# Side-chain changes in a minibinder against a DUF4265 domain-containing protein

The starting design is a helical minibinder of 71 residues with no well-defined seat on its target, a DUF4265 domain-containing protein. All structures and effects on binding here are computed predictions, plausible but never measured.

Target: MDTSTAQFHKIIFKLTVDADGYPPVEYESMWGIQRGADVYQLDNTPYYLYGVSKGDWVLTRAEAHERIATGVVRQSGHSTLRVFAERESERSEIVQYLRSLGARCTVTRGLSLFTVDIAPEVSFCAIDQYLASISDDQHVAYEDACLQHEAIEPARLSECSSLASLECVTWRDH

Starting binder: VTLDEILSAKTDAEKARLFAEAYREQRAAGREPLIVRILLGLFTDAELDQLEALRRFLNRANAERLFGERR

Structure prediction before any mutation:
């Protein structure tokens, strides 16, 4: 059998939309690779979901023709940031520089928001300091979506984790 | 729910609810929802041009989140 590619499954995450209407969607889909009966490892980076990063293992439940995430089983050590950069040329420069620091960015043409995936071996501090240095009140801002790196200030970790909709759970394979 | 109905909504909260309804309708029809396709970069340039209003809505919602009321 040819095993040249992994089989990707669509994992659905229910989102909590606040009184201001954010995020602007009630669900986010991600790609997962099966690691257990109801356990999937995420293969991309979310735009709106908090508390989950690329490479995380999530517990799921099958519901009709969909697979719904119910908890985080194993954190990958990746951190996720999101950057809003209003101007396309500015956004390109930021993406290029973030990539030179080792981050992976997911960018969509015409969308000012993009994601930043920071693998555990990449310096979170370098990425964070750069983004802080370019952020302003007008054109560039960024937010924490999921922080898994070491040496991040506890208050920052606490505030970020308060946005997560899923709990970390202990997986017991039966 | 149509794109015109969503863009006619008076508030961003109403727009968000209507986009979510369109999302559920598209899922029920077995289609990849428009918002999912935008976030995954699965549109051609021609399709993205037809979705400018949706992209502008998303950009505005994201800016309001990240900048607050300073804009």
């Amino acid at each position: 059998m040819d095993t040249s590619t992994a089989q990707f499954h669509k994992i659905i995450f229910k989102l909590t939309v606040d009184a201001d209407g954010y995020p602007p969607v009630e669900y986010e889909s991600m790609w997962g690779i099966q690691r257990g009966a109801d356990v999937y490892q995420l293969d991309n980076t979310p735009y709106y979901l908090y508390g989950v990063s690329k490479g995380d293992w999530v517990l799921t439940r099958a519901e009709a023709h969909e697979r719904i995430a119910t908890g985080v089983v194993r954190q990958s050590g990746h951190s996720t940031l999101r950057v809003f950069a209003e101007r396309e040329s500015e956004r390109s420069e930021i993406v290029q520089y973030l990539r030179s620091l080792g981050a992976r960015c997911t960018v969509t043409r015409g969308l000012s928001l993009f994601t930043v995936d920071i693998a555990p071996e990449v310096s979170f501090c370098a990425i964070d300091q750069y983004l802080a240095s370019i952020s302003d009140d007008q054109h560039v801002a960024y937010e924490d979506a999921c922080l898994q790196h070491e040496a991040i200030e506890p208050a920052r970790l606490s505030e970020c984790s308060s946005l997560a909709s899923l709990e970390c759970v202990t997986w017991r394979d039966h | 729910v149509t794109l015109d109905e969503i863009l006619s909504a008076k508030t961003d909260a109403e727009k968000a609810r209507l986009f979510a309804e369109a999302y559920r309708e598209q899922r029920a029809a077995g289609r990849e929802p428009l918002i999912v396709r935008i976030l995954l970069g699965l549109f051609t340039d021609a399709e993205l041009d037809q979705l400018e209003a949706l992209r502008r809505f998303l950009n505005r919602a994201n800016a309001e989140r990240l900048f607050g009321e300073r804009r």

Each trial makes substitutions in the best binder so far, the running best, which at first is the starting design.

1. With the running best as the baseline, Tyr23 to Leu, Ala63 to Leu, Arg65 to Ser and Leu66 to Met lower the predicted affinity. The first lies in helix 2 and the rest in helix 4. Neither design docks convincingly, so contacts cannot explain the drop, and the set is not kept.

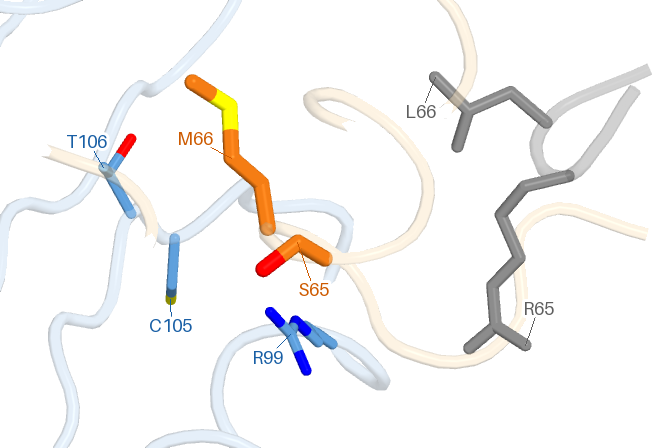
Leu66 to Met and Arg65 to Ser near target Arg99, Cys105 and Thr106, with the old binder laid onto the new pose, old side chains gray, new ones orange and target residues blue. Only one of the repeated predictions is pictured each time, with dashes for its possible hydrogen bonds; the text goes by what most predictions agree on, which may be fewer bonds.

2. The complex bearing Ala20 to Leu, Glu32 to Trp, Phe67 to Trp and Arg71 to His is predicted to be looser than with the running best. Helices 2 and 4 gain hydrophobic bulk and two loop residues change, but there is still no reliable interface to interpret. The starting design stays.

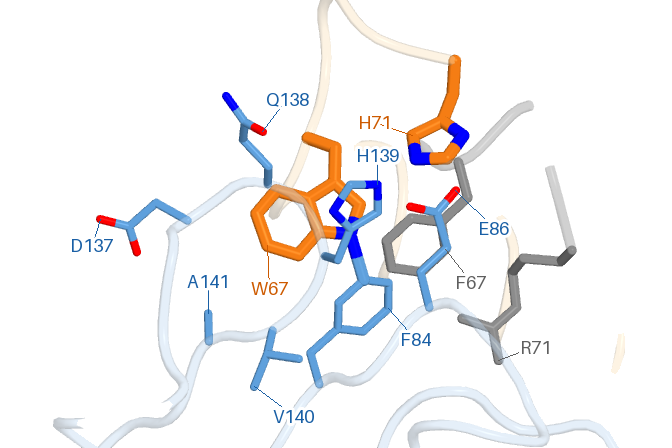
Phe67 to Trp and Arg71 to His near target Phe84, Glu86 and Asp137 through Ala141, with the old binder laid onto the new pose.

3. Think of Phe19 to Val, Val36 to Lys, Asp45 to Tyr and Ala63 to Trp as a predicted downgrade to binding. These substitutions, spread over helices 2, 3 and 4, leave the placement uncertain and the loss unexplained. None is kept.

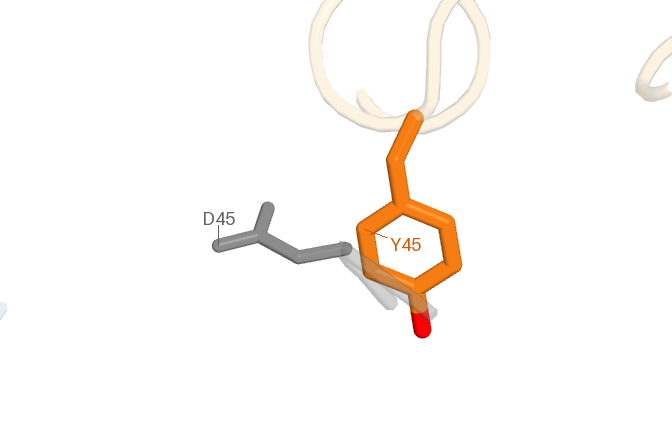
Asp45 to Tyr, with the old binder laid onto the new pose and no target residue close enough to draw.

4. In the presence of Ala20 to Arg, Tyr23 to Glu, Arg65 to Lys and Leu66 to Phe, modelled binding appears greatly enhanced. The binder now takes a definite position. On its helix 4, Phe66 lies against target Phe84, Leu113, Ala141, Tyr142 and Glu143, while Lys65 rests on target Tyr22. On its helix 2, Arg20 runs along target Val17, Pro24 and Glu26 and hydrogen-bonds to the backbone of target Gly21, and Glu23 meets target Val25. A phenyl ring plausibly fills the largely hydrophobic patch better than leucine, though no substitution can be credited alone. This becomes the running best.

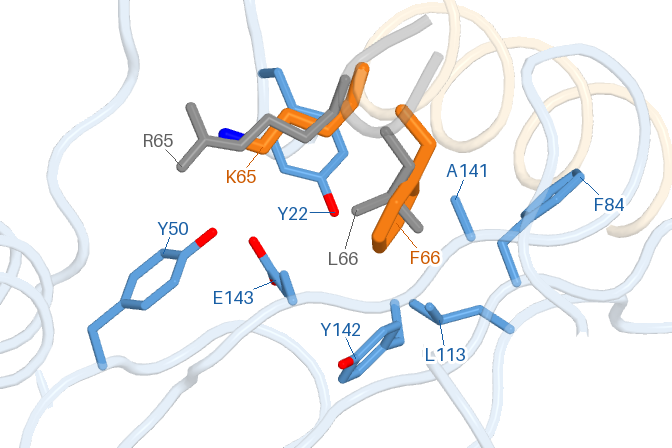
Leu66 to Phe and Arg65 to Lys with target Tyr22, Phe84, Leu113 and Ala141 through Glu143.

5. Against the running best, Ala61 to Val, Asn62 to His and Lys65 to Arg raise the predicted affinity. All sit on helix 4. Where alanine only grazes target Tyr22, valine leans on both Tyr22 and Pro24. Binder His62 keeps asparagine's contacts with target Phe84 and Leu113 but moves its hydrogen bond from target Tyr22 to Tyr48. Binder Arg65 stays on target Tyr22 and adds salt bridges to Asp18 and Glu143 and a hydrogen bond to Tyr50, as suits a broad guanidinium group. These gains seem to outweigh some packing lost by binder Arg20 and Phe57, and the set is carried forward.

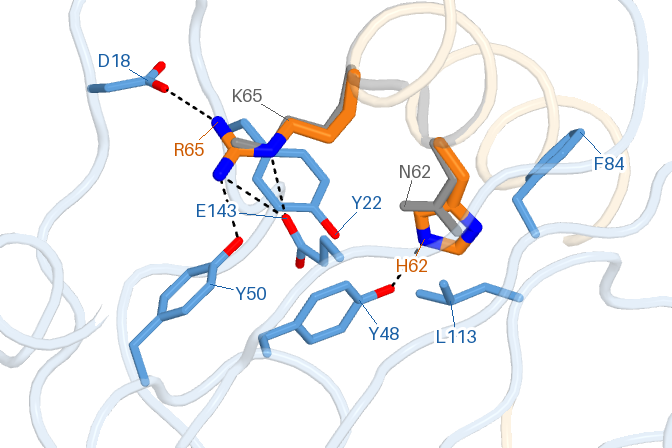
Asn62 to His and Lys65 to Arg with target Asp18, Tyr22, Tyr48, Tyr50 and Glu143.

6. With Arg20 to Lys, Ile38 to Ser and Arg65 to Phe, the complex is expected to be much looser than with the running best. Binder Lys20 actually reaches more of the target than arginine does, including the Gly21 and Pro23 backbones, and binder Ser38 loses only a faint touch on target Thr108. Binder Phe65 still lies on target Tyr22 but cannot make the salt bridges or the hydrogen bond. That polar loss is the likeliest cause, although it is not isolated. The set is dropped.

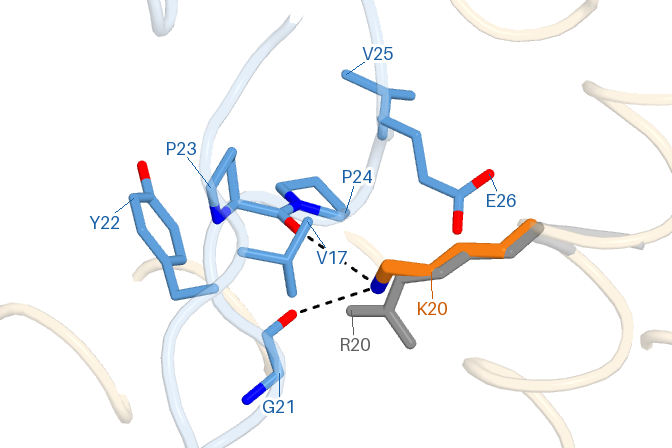
Arg20 to Lys with target Val17 and Gly21 through Glu26.

7. Think of Arg27 to Tyr, Ile35 to Met, Asn59 to Ser and His62 to Phe as a predicted upgrade to binding. Binder Tyr27 gives up arginine's salt bridge to target Glu66, stays against the target's own Tyr27, and gains packing on Ile12 and hydrogen bonds to Ser29. On helix 3, Met35 trades target Val25 for Tyr47 while keeping Tyr48. Binder Ser59 leaves target Leu111 but preserves the bonds to the Gly110 and Ser112 backbones and adds the Ser112 side chain. Binder Phe62 loses histidine's hydrogen bond yet extends its packing to target Tyr22 and Tyr47, suggesting that this aromatic surface prefers a nonpolar ring. All four pass together into the new running best.

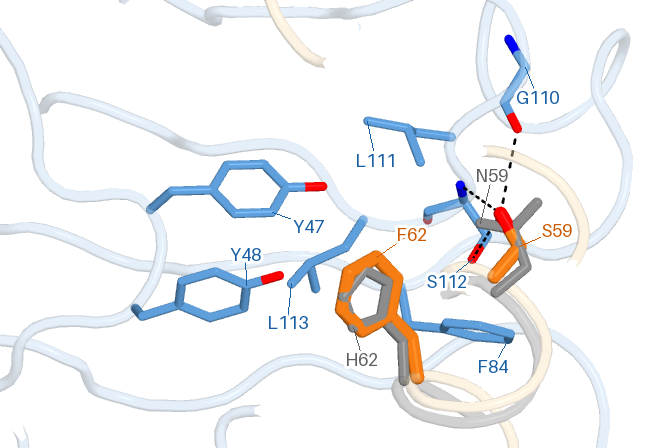
His62 to Phe and Asn59 to Ser with target Tyr47, Tyr48, Phe84 and Gly110 through Leu113.

8. In the presence of Tyr27 to Arg, Met35 to Val, Phe66 to Leu and Phe67 to Lys, predicted binding appears sharply diminished. The variant has no settled position and is discarded. In the running best, Phe67 covers target Phe84 and Asp137 through Ala141, beside the patch held by binder Phe66. Earlier designs dock with Arg27, so suspicion falls mainly on removing these neighbouring rings.

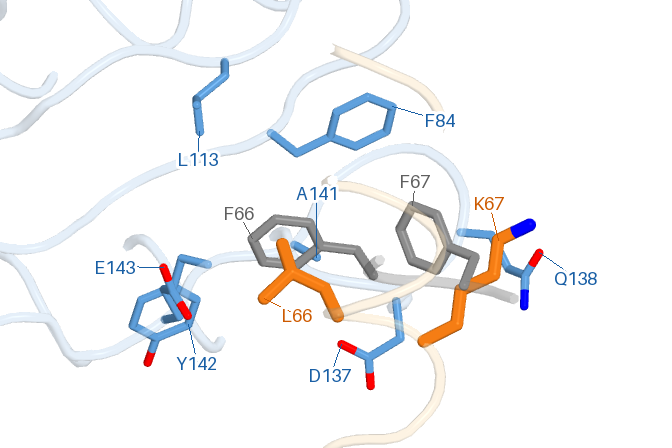
Phe66 to Leu and Phe67 to Lys with target Phe84, Leu113, Asp137, Ala141 and Tyr142.

9. Relative to the running best, Arg20 to Ala, Tyr27 to Arg, Ser59 to Glu and Val61 to Ala greatly lower the computed affinity. The docking becomes uncertain. The alanines presumably cannot replace the grip of arginine and valine around target Pro24, and glutamate may be too long for serine's place beside target Gly110 and Ser112. The running best stands.

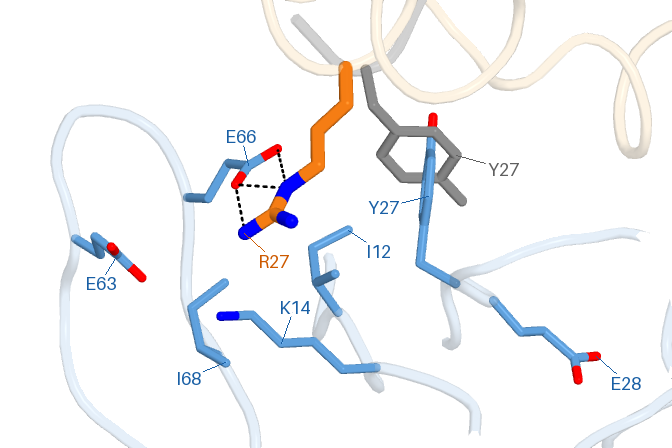
Tyr27 to Arg with target Ile12, Tyr27, Glu28 and Glu66.

10. The complex bearing Ile38 to Leu, Leu39 to Phe and Phe66 to Gln is predicted to be far looser than with the running best. No clear arrangement survives, and the set is dropped. Glutamine probably suits the target's Phe84 and Leu113 patch poorly. A bulkier residue could also disturb binder position 39, where leucine touches target Tyr47 and makes a backbone hydrogen bond with Thr108.

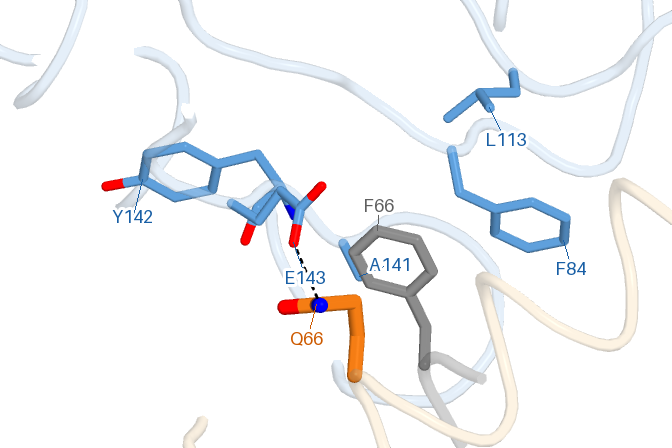
Phe66 to Gln with target Phe84, Leu113 and Ala141 through Glu143.

11. Think of Phe19 to Ile, Tyr27 to Gln and Leu58 to His as a large downgrade to predicted binding. In the running best, these positions rest on target Val25, on Ile12 and Tyr27, and on Leu111, respectively. The variant cannot be placed reliably despite retaining the helix 4 phenylalanines, which suggests that those rings need support from the surrounding packing. It is not kept.

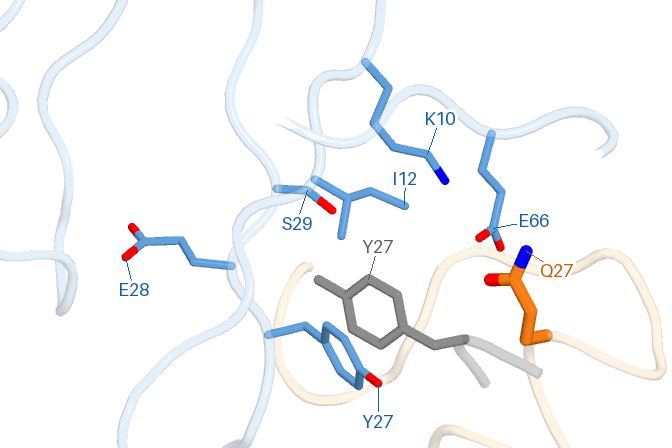
Tyr27 to Gln near target Ile12, Tyr27 and Ser29, with the variant laid onto the earlier design's pose.

12. With Phe19 to Val, Leu39 to His, Arg55 to Gln and Ala63 to Met, modelled binding appears much diminished. The binder still docks, and its His39 adds target Tyr48 and Leu111 while its Met63 reaches target Glu86. However, binder Val19 only brushes target Val25, and binder Gln55 loses arginine's packing on target Thr108. Elsewhere, binder Tyr27 loses its hydrogen bonds to target Ser29, and binder Met35 leaves target Tyr47. The fit may have shifted at a cost the new contacts cannot repay. The running best stays.

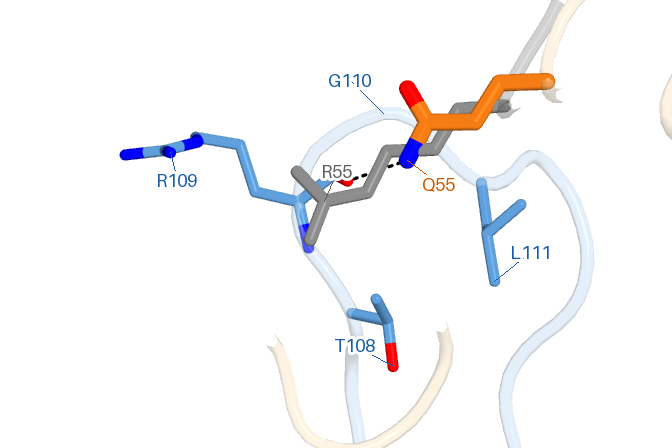
Arg55 to Gln with target Thr108 through Leu111.

13. Taking the running best as the baseline, Glu23 to Arg, Tyr27 to Phe, Phe66 to Pro and Phe67 to Val steeply lower the predicted affinity. The variant finds no dependable seat and is set aside. Binder position 27 loses the hydroxyl available to target Ser29, and two rings that lie on target Phe84 disappear. Proline may also distort the end of helix 4.

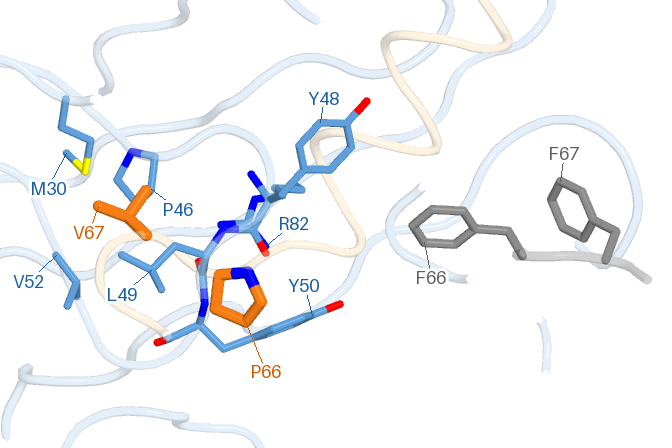
Phe67 to Val and Phe66 to Pro near target Tyr48, Leu49 and Tyr50, with the variant laid onto the earlier design's pose.

14. The complex with Glu23 to Trp, Phe66 to Arg and Phe67 to Thr is expected to be far looser than with the running best. Its geometry is unresolved. Charged and small polar side chains are probably poor replacements for the rings over target Phe84 and Ala141, though tryptophan could also crowd the contact with target Val25. Nothing is carried forward.

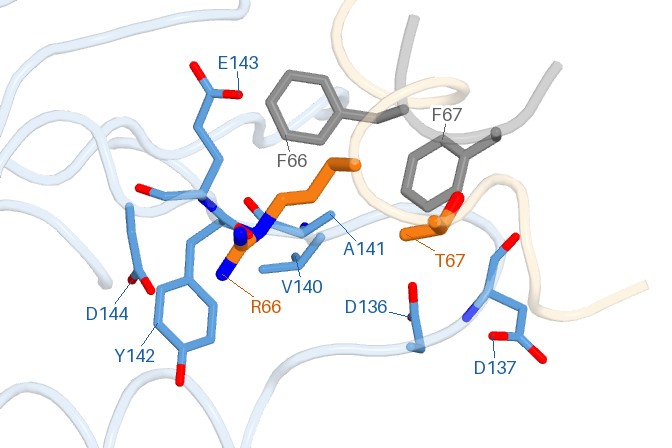
Phe66 to Arg and Phe67 to Thr near target Asp137 and Val140 through Asp144, with the variant laid onto the earlier design's pose.

15. Think of Ile38 to Leu, Arg55 to His, Leu58 to Met and Arg65 to Leu as a major predicted downgrade to binding. The placement is again doubtful. Leucine cannot reproduce the bonds from binder Arg65 to target Asp18 and Tyr50, and histidine may be too short to follow binder Arg55 along target Thr108 through Leu111. The running best is unchanged.

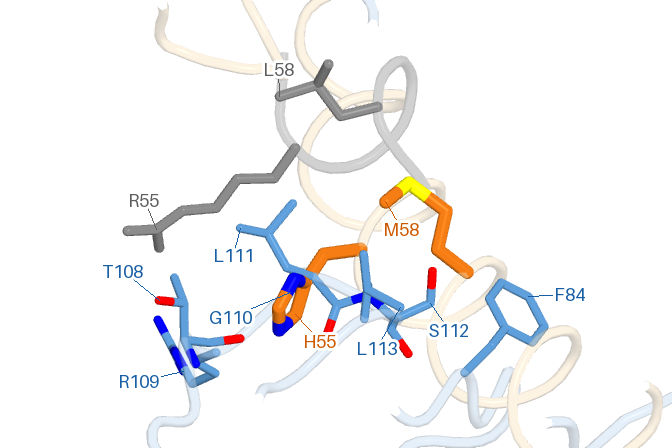
Arg55 to His and Leu58 to Met near target Phe84 and Thr108 through Leu113, with the variant laid onto the earlier design's pose.

The best design overall comes from trial 7. It has a confidently modelled interface and is predicted to bind far better than the start, from which it differs by Arg20, Glu23, Tyr27, Met35, Ser59, Val61, Phe62 and Phe66.

Final binder: VTLDEILSAKTDAEKARLFREAEREQYAAGREPLMVRILLGLFTDAELDQLEALRRFLSRVFAERFFGERR

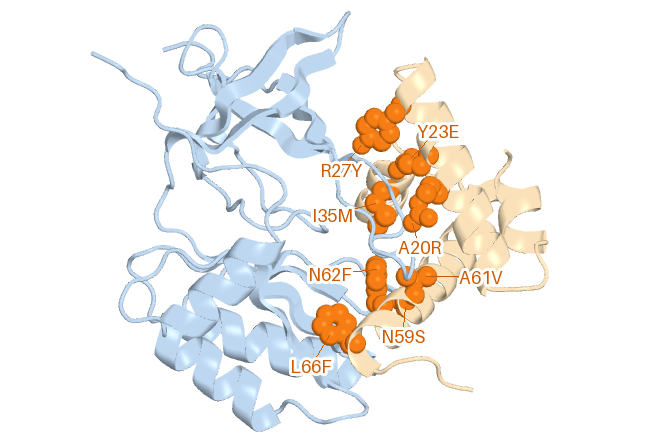
The whole final complex, with the target pale blue, the binder pale orange and side chains that differ from the start as orange spheres.

Because the substitutions come in groups, preferences at single positions remain inferences. The predictions favor an aromatic face on binder helix 4, with Phe62, Phe66 and Phe67 gathered around target Phe84. On the same helix they favor Arg65 for target Asp18 and Tyr50, a compact hydrophobic Val61 for target Tyr22 and Pro24, and a long Arg55, nonpolar Leu58 and small polar Ser59 along target Thr108 through Ser112.

Binder helix 2 does best with Phe19 on target Val25, Arg20 bonding to the nearby loop backbone, and Tyr27 offering both a ring and a hydroxyl near target Ile12 and Ser29. Helix 3 contributes hydrophobic Met35 and Leu39 against target Tyr47. The predictions disfavor sets that strip the rings from binder positions 66 and 67, remove the positive charge at 65, or shrink Phe19, even when new contacts form elsewhere.